# A nanobody against the Lewinella Co2+/Mg2+ efflux protein ApaG

Target, ApaG: MPTLITQDIKIMVQARYEPAHSMPVQQQYIFSYRVKIENLGRETVQLLRRHWVITDGLGHVREVEGDGVIGQQPVIAPGEQHQYDSWSPLATPLGHMEGAYLMRSVDTQATFQVRIPRFELQASTIDN

Starting nanobody, numbered sequentially along the chain: EVQLVESGGGLVQAGGSLRLSCVASGIIIRNIIMAWYRQPPGNERDWVATIFHDTTLYADSVKGRFTVSRDNAKNTLYLQMNSLEPEDTATYYCWDKWDNIWGQGTLVTVSS

A model of the two together, with the target as the first chain:
């Protein structure tokens, strides 16, 4: 499971191919992913923004940036975690995602970036 | 510990409606992918509907008749079933896809 720790914030990401919701003949491959964010530090943090870099199997890159995740800016106390599911379409059966979250310490108001580990997107029908 | 409890099943005449509920504990359903499946008597479980974020997806056999939704304040998933047919007779289950956790099911019987 892809995992990174940045300034005591642990990010774990797991992806799955969704064949029932994909249309390969139309070059649409749907992947779902679960993100777990664990606060290993001593300060309460709030997730402010997300930045995703999504690369398909042909090397085409797109970026998604915005406030929060799934319509939320979660506040994560020391020792707590936040998890959420989301999805990403690709035009190819292979690709990868990576990125960063912009976090803020509630106690100090300092902002910092937390890296999201690169994870692979792979349609299971091509792994024979 | 994650638990899912379905309710709202029963006997209904063809053409009728029912609303099923799935109350979740130990997990926040607004944040995860949830689904409804059904198991007709003597058959395997069939996918019915999926909800994640604002996206809903339906099996062709129920499209236009069933609606999946959730109430985040009650941590409850719903399946509104309209225009019921005898072929909809099944035990209905809610499912937490990533944790692979099922409820115990609620029986729906549609009489002609």
């Amino acid at each position: 499971m892809p995992t990174l720790i940045t300034q005591d914030i642990k990010i774990m990401v797991q992806a799955r191919y969704e064949p029932a919701h994909s249309m390969p003949v139309q070059q649409q491959y749907i992947f779902s992913y679960r993100v777990k964010i664990e606060n290993l530090g001593r300060e309460t943090v709030q997730l402010l923004r997300r930045h995703w870099v999504i690369t398909d199997g042909l090397g085409h890159v797109r970026e998604v940036e915005g406030d929060g995740v799934i319509g939320q800016q979660p506040v994560i106390a020391p020792g707590e975690q936040h998890q959420y599911d989301s999805w990403s379409p690709l035009a190819t059966p292979l690709g990868h995602m990576e990125g960063a979250y912009l976090m803020r310490s509630v106690d100090t108001q300092a902002t910092f970036q937390v890296r999201i580990p690169r994870f692979e997107l792979q349609a299971s029908t091509i792994d024979n | 510990e994650v638990q899912l409890v379905e309710s709202g099943g029963g006997l209904v005449q063809a053409g009728g409606s029912l609303r099923l509920s799935c109350v979740a504990s130990g997990i926040i359903i607004r944040n995860i992918i949830m689904a409804w499946y059904r198991q007709p008597p003597g058959n395997e479980r069939d996918w019915v509907a999926t909800i994640f974020h604002d996206t809903t997806l339906y099996a062709d056999s129920v499209k236009g008749r069933f609606t999946v939704s959730r109430d985040n304040a009650k941590n409850t998933l719903y399946l509104q079933m309209n225009s019921l047919e005898p072929e909809d007779t099944a035990t209905y289950y809610c499912w937490d896809k990533w944790d692979n956790i099922w409820g115990q099911g609620t029986l729906v019987t549609v009489s002609s």

All structures and binding outcomes described here were predicted by computation, and none was measured.

## CDR2 and the surface around target Trp87

Step 1 was Phe52Ile in the binder's CDR2, where the phenylalanine had rested against target Trp87. The change was predicted to strengthen binding, and the variant became the parent sequence. Ile52 reached target Ser86 as well as Trp87, perhaps because a smaller side chain let the loop settle closer. Elsewhere, binder Asn31 gained a hydrogen bond to the backbone of target Gln83, while binder Lys97 lost its backbone hydrogen bond to target Arg16.

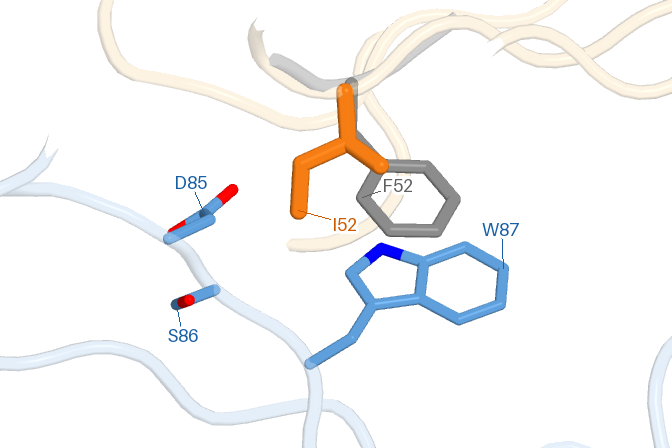
Phe52Ile beside target Asp85, Ser86 and Trp87, with the old side chain in gray, the new one in orange and target residues in blue. Throughout, dashed lines are the polar contacts of just the one model drawn; the discussion ignores those that don't recur across predictions.

Step 2 combined Ile32Leu + Ile52Val + Asp99Asn. Binder Ile32 in CDR1 had lain against target Asp85, Ile52 against target Ser86 and Trp87, and Asp99 in CDR3 had formed a salt bridge with target Arg34. The variant came out far behind in the prediction and was dropped. It had no reliable bound structure to inspect. Neutralizing Asp99 was a plausible cause, though the changes could not be separated.

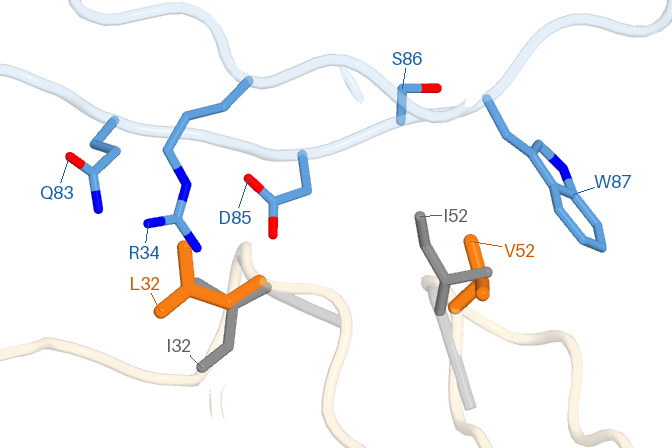
Ile32Leu and Ile52Val with target Arg34, Asp85, Ser86 and Trp87.

Step 3, Ile52Asn + Leu57Ser, put polar side chains at the CDR2 positions that had touched target Ser86 and Trp87, and target His21, respectively. The pair was expected to hurt badly, so the parent stayed. No convincing complex emerged. Removing both nonpolar side chains together may have left too little to cover the target's rings.

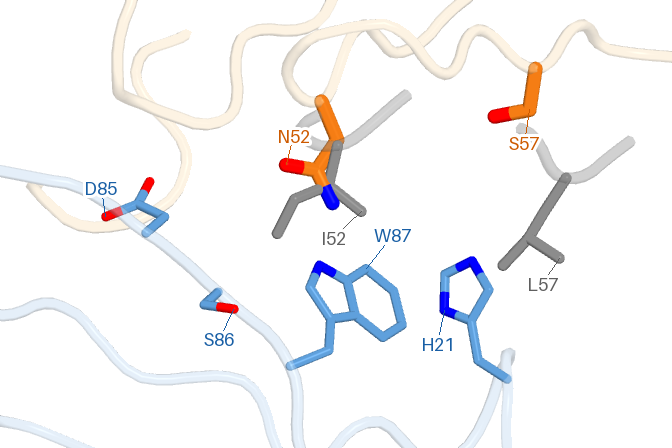
Ile52Asn and Leu57Ser near target His21, Ser86 and Trp87.

Step 4 tried Ile52Ser alone, again replacing the side chain that lay on target Ser86 and Trp87. Predicted binding was about unchanged, and Ile52 was retained. The serine gave up Ser86 but both touched and hydrogen-bonded to Trp87, and binder Asp96 gained a salt bridge with target Arg34. These polar contacts may have offset the lost surface; position 52 evidently did not have to be hydrophobic.

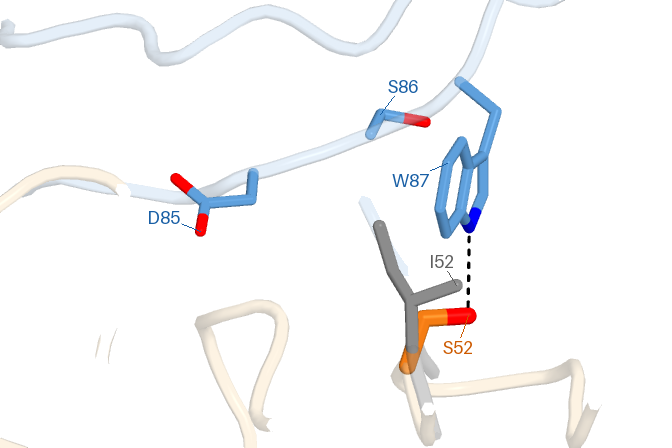
Ile52Ser next to target Asp85, Ser86 and Trp87.

## CDR1, CDR3 and the target's strands

In step 5, Asp99Phe replaced the binder carboxylate that had paired with target Arg34. This was predicted to weaken binding greatly and was discarded. The model could not place the nanobody with confidence. Together with step 2, which also removed this charge, the result suggested that the salt bridge helped anchor CDR3, although the ring's bulk could have contributed here.

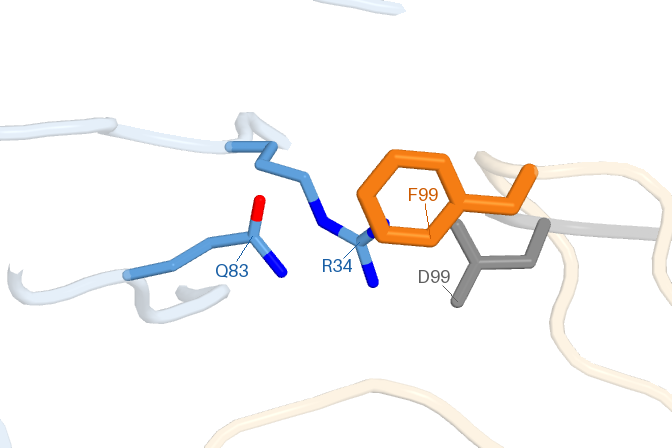
Asp99Phe with target Arg34 and Gln83.

Step 6 made Asn31Gln + Thr50Leu + Leu57Glu. Binder Asn31 had touched target Ile70 and Tyr84 and hydrogen-bonded to the backbones of target Gln83 and Asp85. Binder Thr50 had only grazed target His21, on which Leu57 rested. The set came out behind the parent in the prediction and was not kept. Gln31 preserved the Tyr84 contact and the backbone pairing with Asp85, but lost Ile70 and Gln83. Leu50 reached His21 and target Trp87, while Glu57 left His21 for Trp87. The longer amide may have fitted poorly, though a new charge beside a tryptophan was another possible cost.

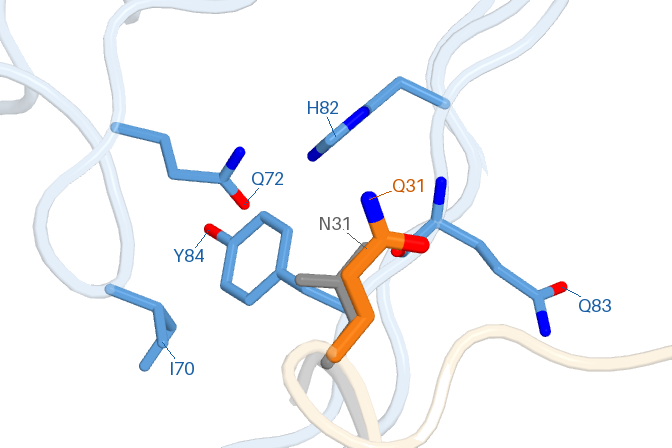
Asn31Gln among target Ile70, Gln72, Gln83 and Tyr84.

Step 7 was Ile32Thr, at the CDR1 residue that had leaned on target Asp85. It was expected to help and was carried forward. Thr32 made only glancing contact with target Arg34 and Asp85. Meanwhile, binder Trp98 gained a hydrogen bond to target Ser32, and binder Lys97 no longer sat close to the like charge of target Arg16. A small polar side chain probably suited the charged surroundings better than a larger hydrocarbon.

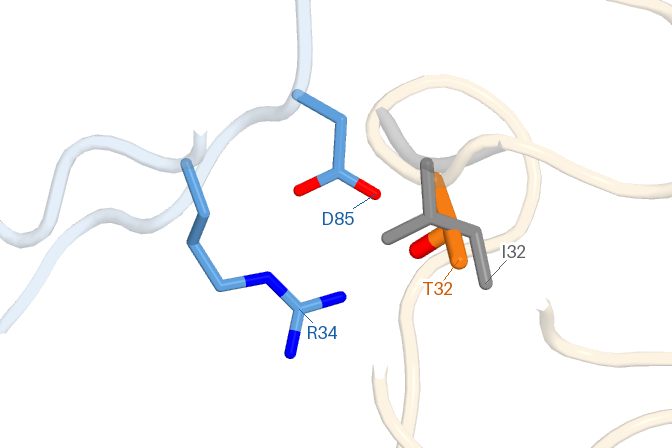
Ile32Thr beside target Arg34 and Asp85.

Step 8 introduced Lys97Arg + Trp98Tyr in CDR3. The lysine had formed a salt bridge with target Glu18. The tryptophan had spread across target Gln14, Ala15, Arg16, Tyr33, Arg34 and Asp85, with hydrogen bonds to Arg16 and Ser32. In the prediction the pair came out ahead, making it the new parent sequence. Arg97 kept the salt bridge and also lay against Arg16, despite their shared charge. Tyr98 covered much of the same patch and hydrogen-bonded to the backbones of target Arg16, Ser32 and Tyr33, as well as to the Ser32 side chain. A ring bearing a hydroxyl seemed well suited to these polar strands, but this step could not divide the credit.

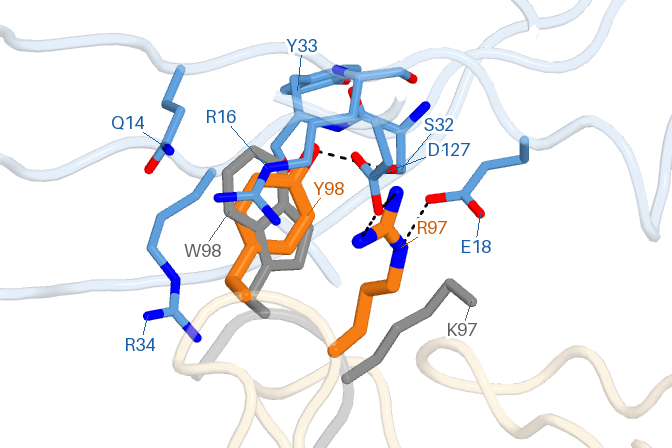
Trp98Tyr and Lys97Arg against target Gln14, Arg16, Glu18, Ser32, Tyr33 and Arg34.

Step 9, Met34Leu, altered a CDR1 residue with no persistent target contact. It made essentially no difference to the prediction, and the parent was kept. The leucine also stayed clear of the target, as might be expected for a conservative swap away from the interface.

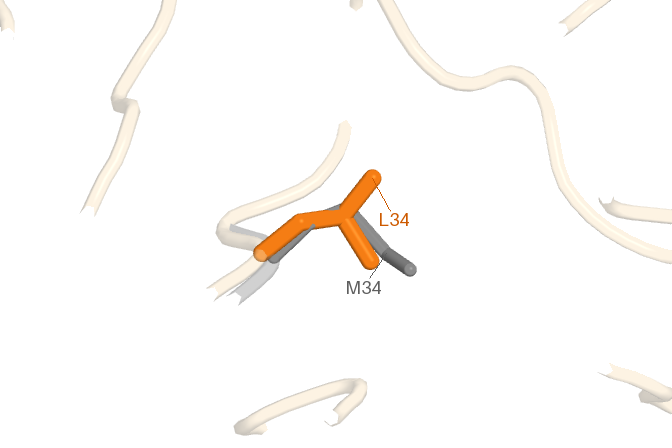
Met34Leu, with no target residue near enough to be drawn.

Step 10 was Ile33Pro. Binder Ile33 had touched target Asp85 and hydrogen-bonded to it through its own backbone. A large weakening of binding was predicted, and the change was rejected. No trustworthy binding mode was found. Proline lacks a backbone NH and restricts the chain's shape, so it probably disrupted the hydrogen bond or the loop that presented it.

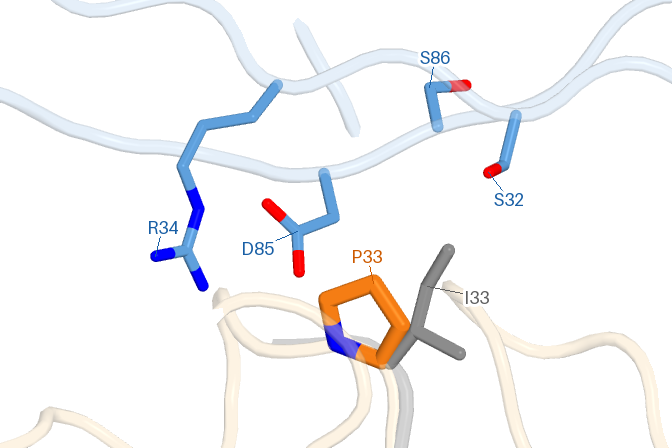
Ile33Pro overlaid on the parent's pose, with target Ser32, Arg34, Asp85 and Ser86.

## Loop contacts from target Arg16 to Ile70

Step 11 joined Arg30Thr + Ile33Leu + Arg97Pro. Binder Arg30 had hydrogen-bonded to the backbone of target Ile70 and lain along Gln72. Binder Ile33 had held target Asp85, and Arg97 had met target Arg16 and Glu18. This combination was expected to hurt severely and went no further. Leu33 preserved the Asp85 contacts, but Thr30 had no lasting contact and Pro97 touched only Arg16. Binder Asn31 and Tyr98 also lost hydrogen bonds to the target backbone. Losing both arginines' polar contacts likely outweighed the small gains elsewhere.

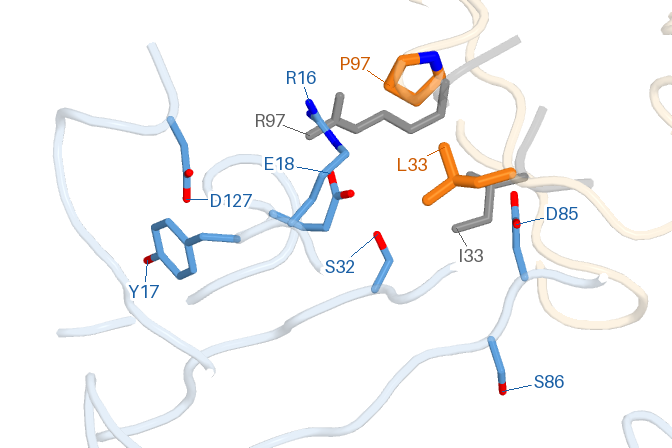
Ile33Leu and Arg97Pro with target Arg16, Glu18, Ser32 and Asp85.

Step 12 tested Ile52Asn + Arg97Phe + Tyr98Trp. The old binder residues had supplied, in order, packing on target Ser86 and Trp87, the salt bridge to target Glu18, and the hydrogen bonds around target Ser32. The prediction put the variant behind, leaving the parent in place. Asn52 touched only Trp87, and Phe97 lay on target Arg16 and Glu18 with no charge to offer. Trp98 covered a broad patch but hydrogen-bonded only to Arg16. Added aromatic surface apparently did not replace the polar contacts.

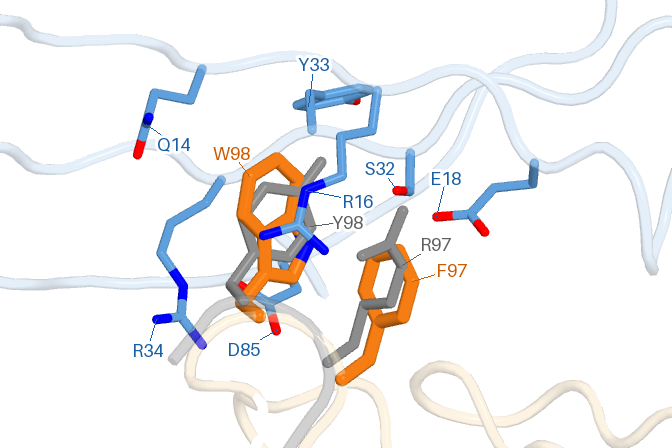
Tyr98Trp and Arg97Phe over target Arg16, Glu18, Ser32, Tyr33 and Arg34.

Step 13 made Thr32Leu, where the binder's threonine had just brushed target Arg34 and Asp85. Binding was predicted to weaken, so Thr32 stayed. The leucine pressed against both residues and target Tyr84. Neighboring hydrogen bonds rearranged: binder Arg30 and His53 lost theirs to the backbone of target Ile70, His53 turned to target Asp85, and binder Asn31 switched from target Gln83 to Gln72. As with the original isoleucine, a large hydrophobic group seemed a poor match for this charged spot.

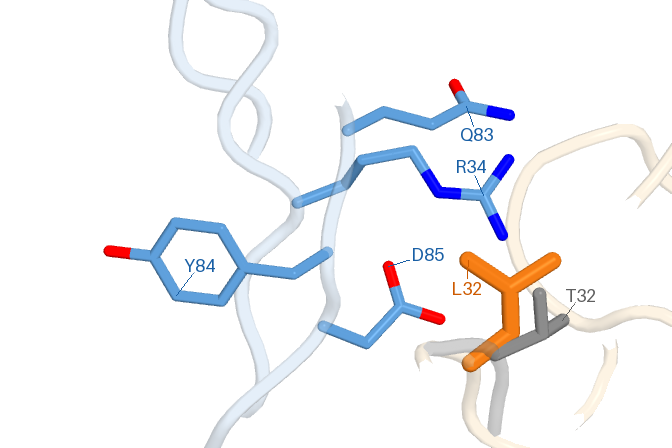
Thr32Leu against target Arg34, Tyr84 and Asp85.

Step 14, Arg30Ile + Tyr98Asn, replaced the binder arginine at target Ile70 and Gln72 and the tyrosine spanning target Gln14, Arg16, Ser32, Tyr33 and Arg34. It came out far behind in the prediction and was set aside. Ile30 scarcely reached the target. Asn98 hydrogen-bonded to Arg16 and target Asp85 but lost the ring's broad packing, and binder His53 lost its bond to Ile70. Hydrogen bonding without coverage may have been insufficient at position 98, though losing Arg30 could also have mattered.

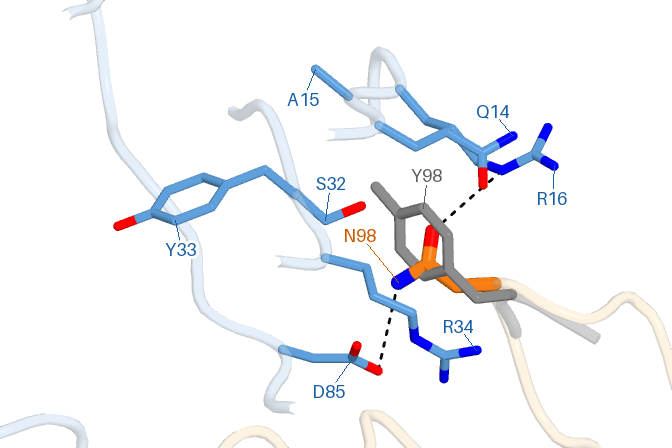
Tyr98Asn with target Gln14, Arg16, Ser32, Arg34 and Asp85.

Step 15 paired Arg30Gly + Thr32Val. The binder arginine had engaged target Ile70 and Gln72, while the threonine had lightly touched target Arg34 and Asp85. The changes were expected to hurt and were not adopted. Gly30 only skimmed Ile70, Val32 sat against Asp85, and binder Asn31 again traded target Gln83 for Gln72. Either the missing arginine or the loss of a hydroxyl beside charged residues could have been responsible.

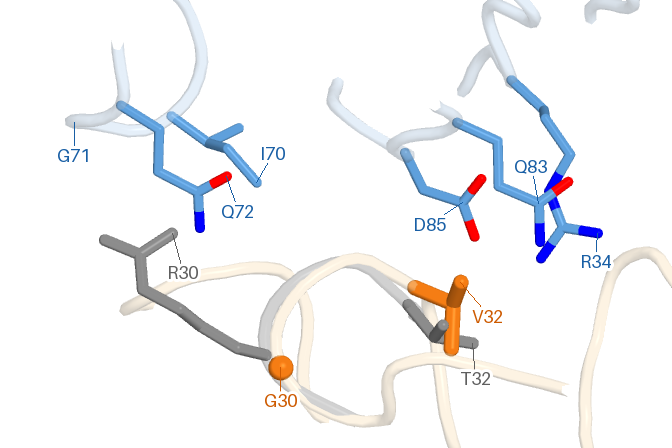
Arg30Gly and Thr32Val near target Arg34, Ile70, Gln72 and Asp85.

Step 16 was Ile52Trp + Thr55Val + Tyr98Leu. Binder Ile52 had touched target Ser86 and Trp87, Thr55 had grazed Trp87, and Tyr98 had been bonded into the strands around target Ser32. The trio was predicted to weaken binding sharply, and the parent stood. Trp52 shifted toward target Ile70 and Asp85, and neither it nor Val55 held Trp87. Leu98 retained much of the packing and made a backbone hydrogen bond to target Gln14, but lost the tyrosine's network. Both crowding in CDR2 and the missing hydroxyl were plausible causes.

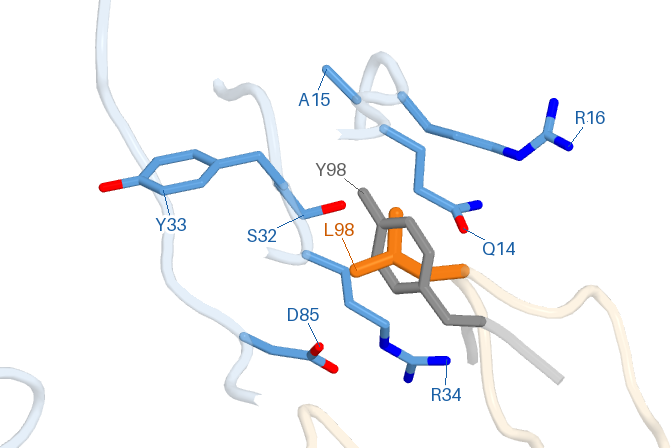
Tyr98Leu over target Gln14, Arg16, Ser32, Tyr33 and Arg34.

## The rim at target Glu18, His21 and Ile70

Step 17 combined Met34Leu + His53Tyr + Leu57Phe. Binder Met34 had made no steady contact, His53 had touched target Ile70 and hydrogen-bonded to its backbone, and Leu57 had rested on target His21. The variant came out ahead in the prediction, and all three changes entered the parent sequence. Tyr53 lay on Ile70 without the hydrogen bond, Phe57 lay on His21, and Leu34 remained out of contact. Binder Arg30 gained a hydrogen bond to target Gln72, while binder Trp47 and Thr55 settled against target Ala20 and Trp87, respectively. Since Met34Leu alone had been neutral, the gain probably came from one or both new rings, whose flat faces could cover these side chains.

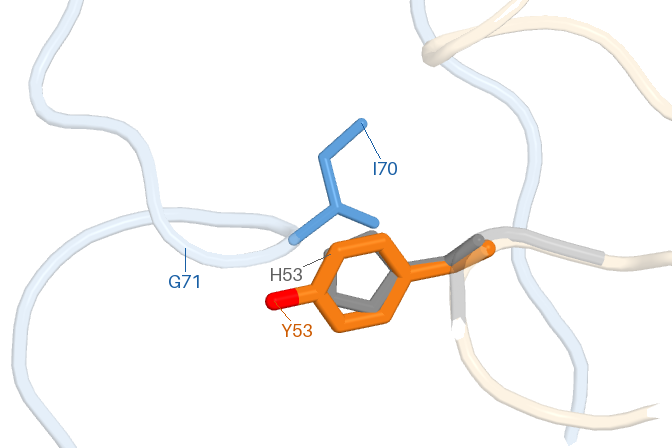
His53Tyr beside target Ile70 and Gly71.

Step 18, Arg97Lys, restored the original residue where the binder's arginine had lain on target Arg16 and formed a salt bridge with Glu18. The reversion was expected to hurt, and Arg97 was kept. The lysine maintained both interactions and even added a backbone hydrogen bond to Arg16, so the contacts did not explain the result.

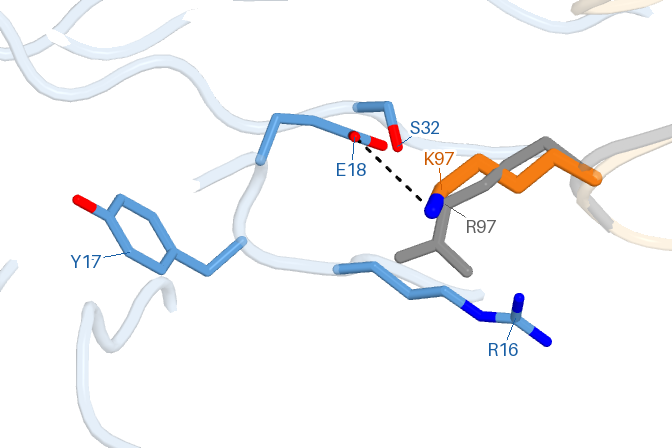
Arg97Lys with target Arg16, Tyr17 and Glu18.

Step 19 made Arg30Lys + Asn31Ala + Phe57Val. Binder Arg30 had hydrogen-bonded to target Ile70 and Gln72, Asn31 had contacted target Ile70, Gln83, Tyr84 and Asp85, and Phe57 had covered target His21. The prediction placed this variant far behind, and it was discarded. Lys30 kept the Ile70 bond but lost Gln72. Ala31 kept Tyr84 and the backbone pairing with Asp85 but lost Ile70 and Gln83. Val57 still touched His21, while binder Thr55 came away from target Trp87. Several modest losses probably added up.

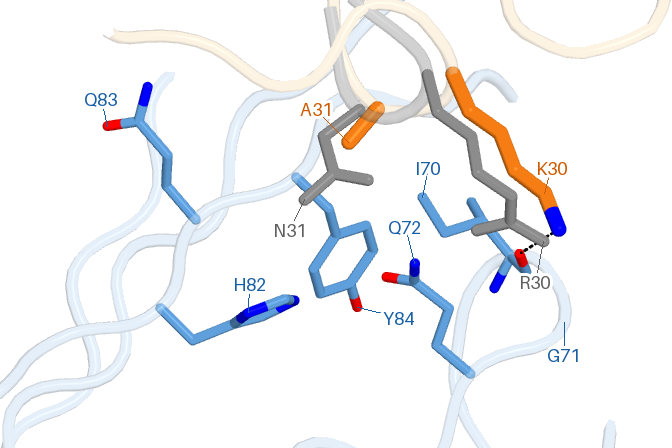
Asn31Ala and Arg30Lys among target Ile70, Gln72, Gln83 and Tyr84.

## The whole interface

The best design was the one from step 17, carrying Ile32Thr + Met34Leu + Phe52Ile + His53Tyr + Leu57Phe + Lys97Arg + Trp98Tyr. It came out far ahead of the starting nanobody in the prediction, with a confidently modelled interface.

Final nanobody: EVQLVESGGGLVQAGGSLRLSCVASGIIIRNTILAWYRQPPGNERDWVATIIYDTTFYADSVKGRFTVSRDNAKNTLYLQMNSLEPEDTATYYCWDRYDNIWGQGTLVTVSS

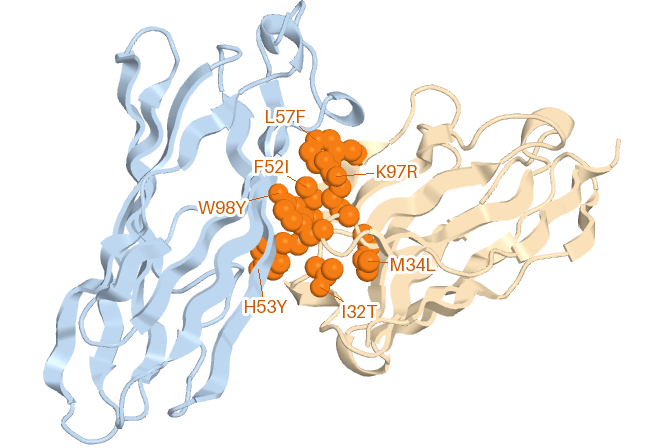
The whole final complex, with the target in pale blue, the binder in pale orange and the side chains that differ from the start as orange spheres.

In CDR3, the predictions favored a charged residue on either side of a hydrogen-bonding ring. Binder Arg97 paired with target Glu18 and was preferred to lysine, while binder Asp99 paired with target Arg34. Between them, Tyr98 combined packing with hydrogen bonds to the strands around target Ser32. Every variant that removed either charge or replaced that tyrosine fell behind, although most carried other changes too.

In CDR1, they favored Arg30 reaching target Ile70 and Gln72, and Asn31 bonding to the backbones of target Gln83 and Asp85, both on the evidence of combined changes. Binder position 32 did best with small, polar threonine, and position 33 with a backbone free to hydrogen-bond to target Asp85.

In CDR2, they favored isoleucine or serine over phenylalanine at position 52, beside target Trp87. Tyr53 on target Ile70 and Phe57 on target His21 were favored as a pair. The clearest things to avoid, as predicted from single changes, were a large hydrophobic side chain at binder position 32, proline at 33, and a bulky neutral ring in place of Asp99.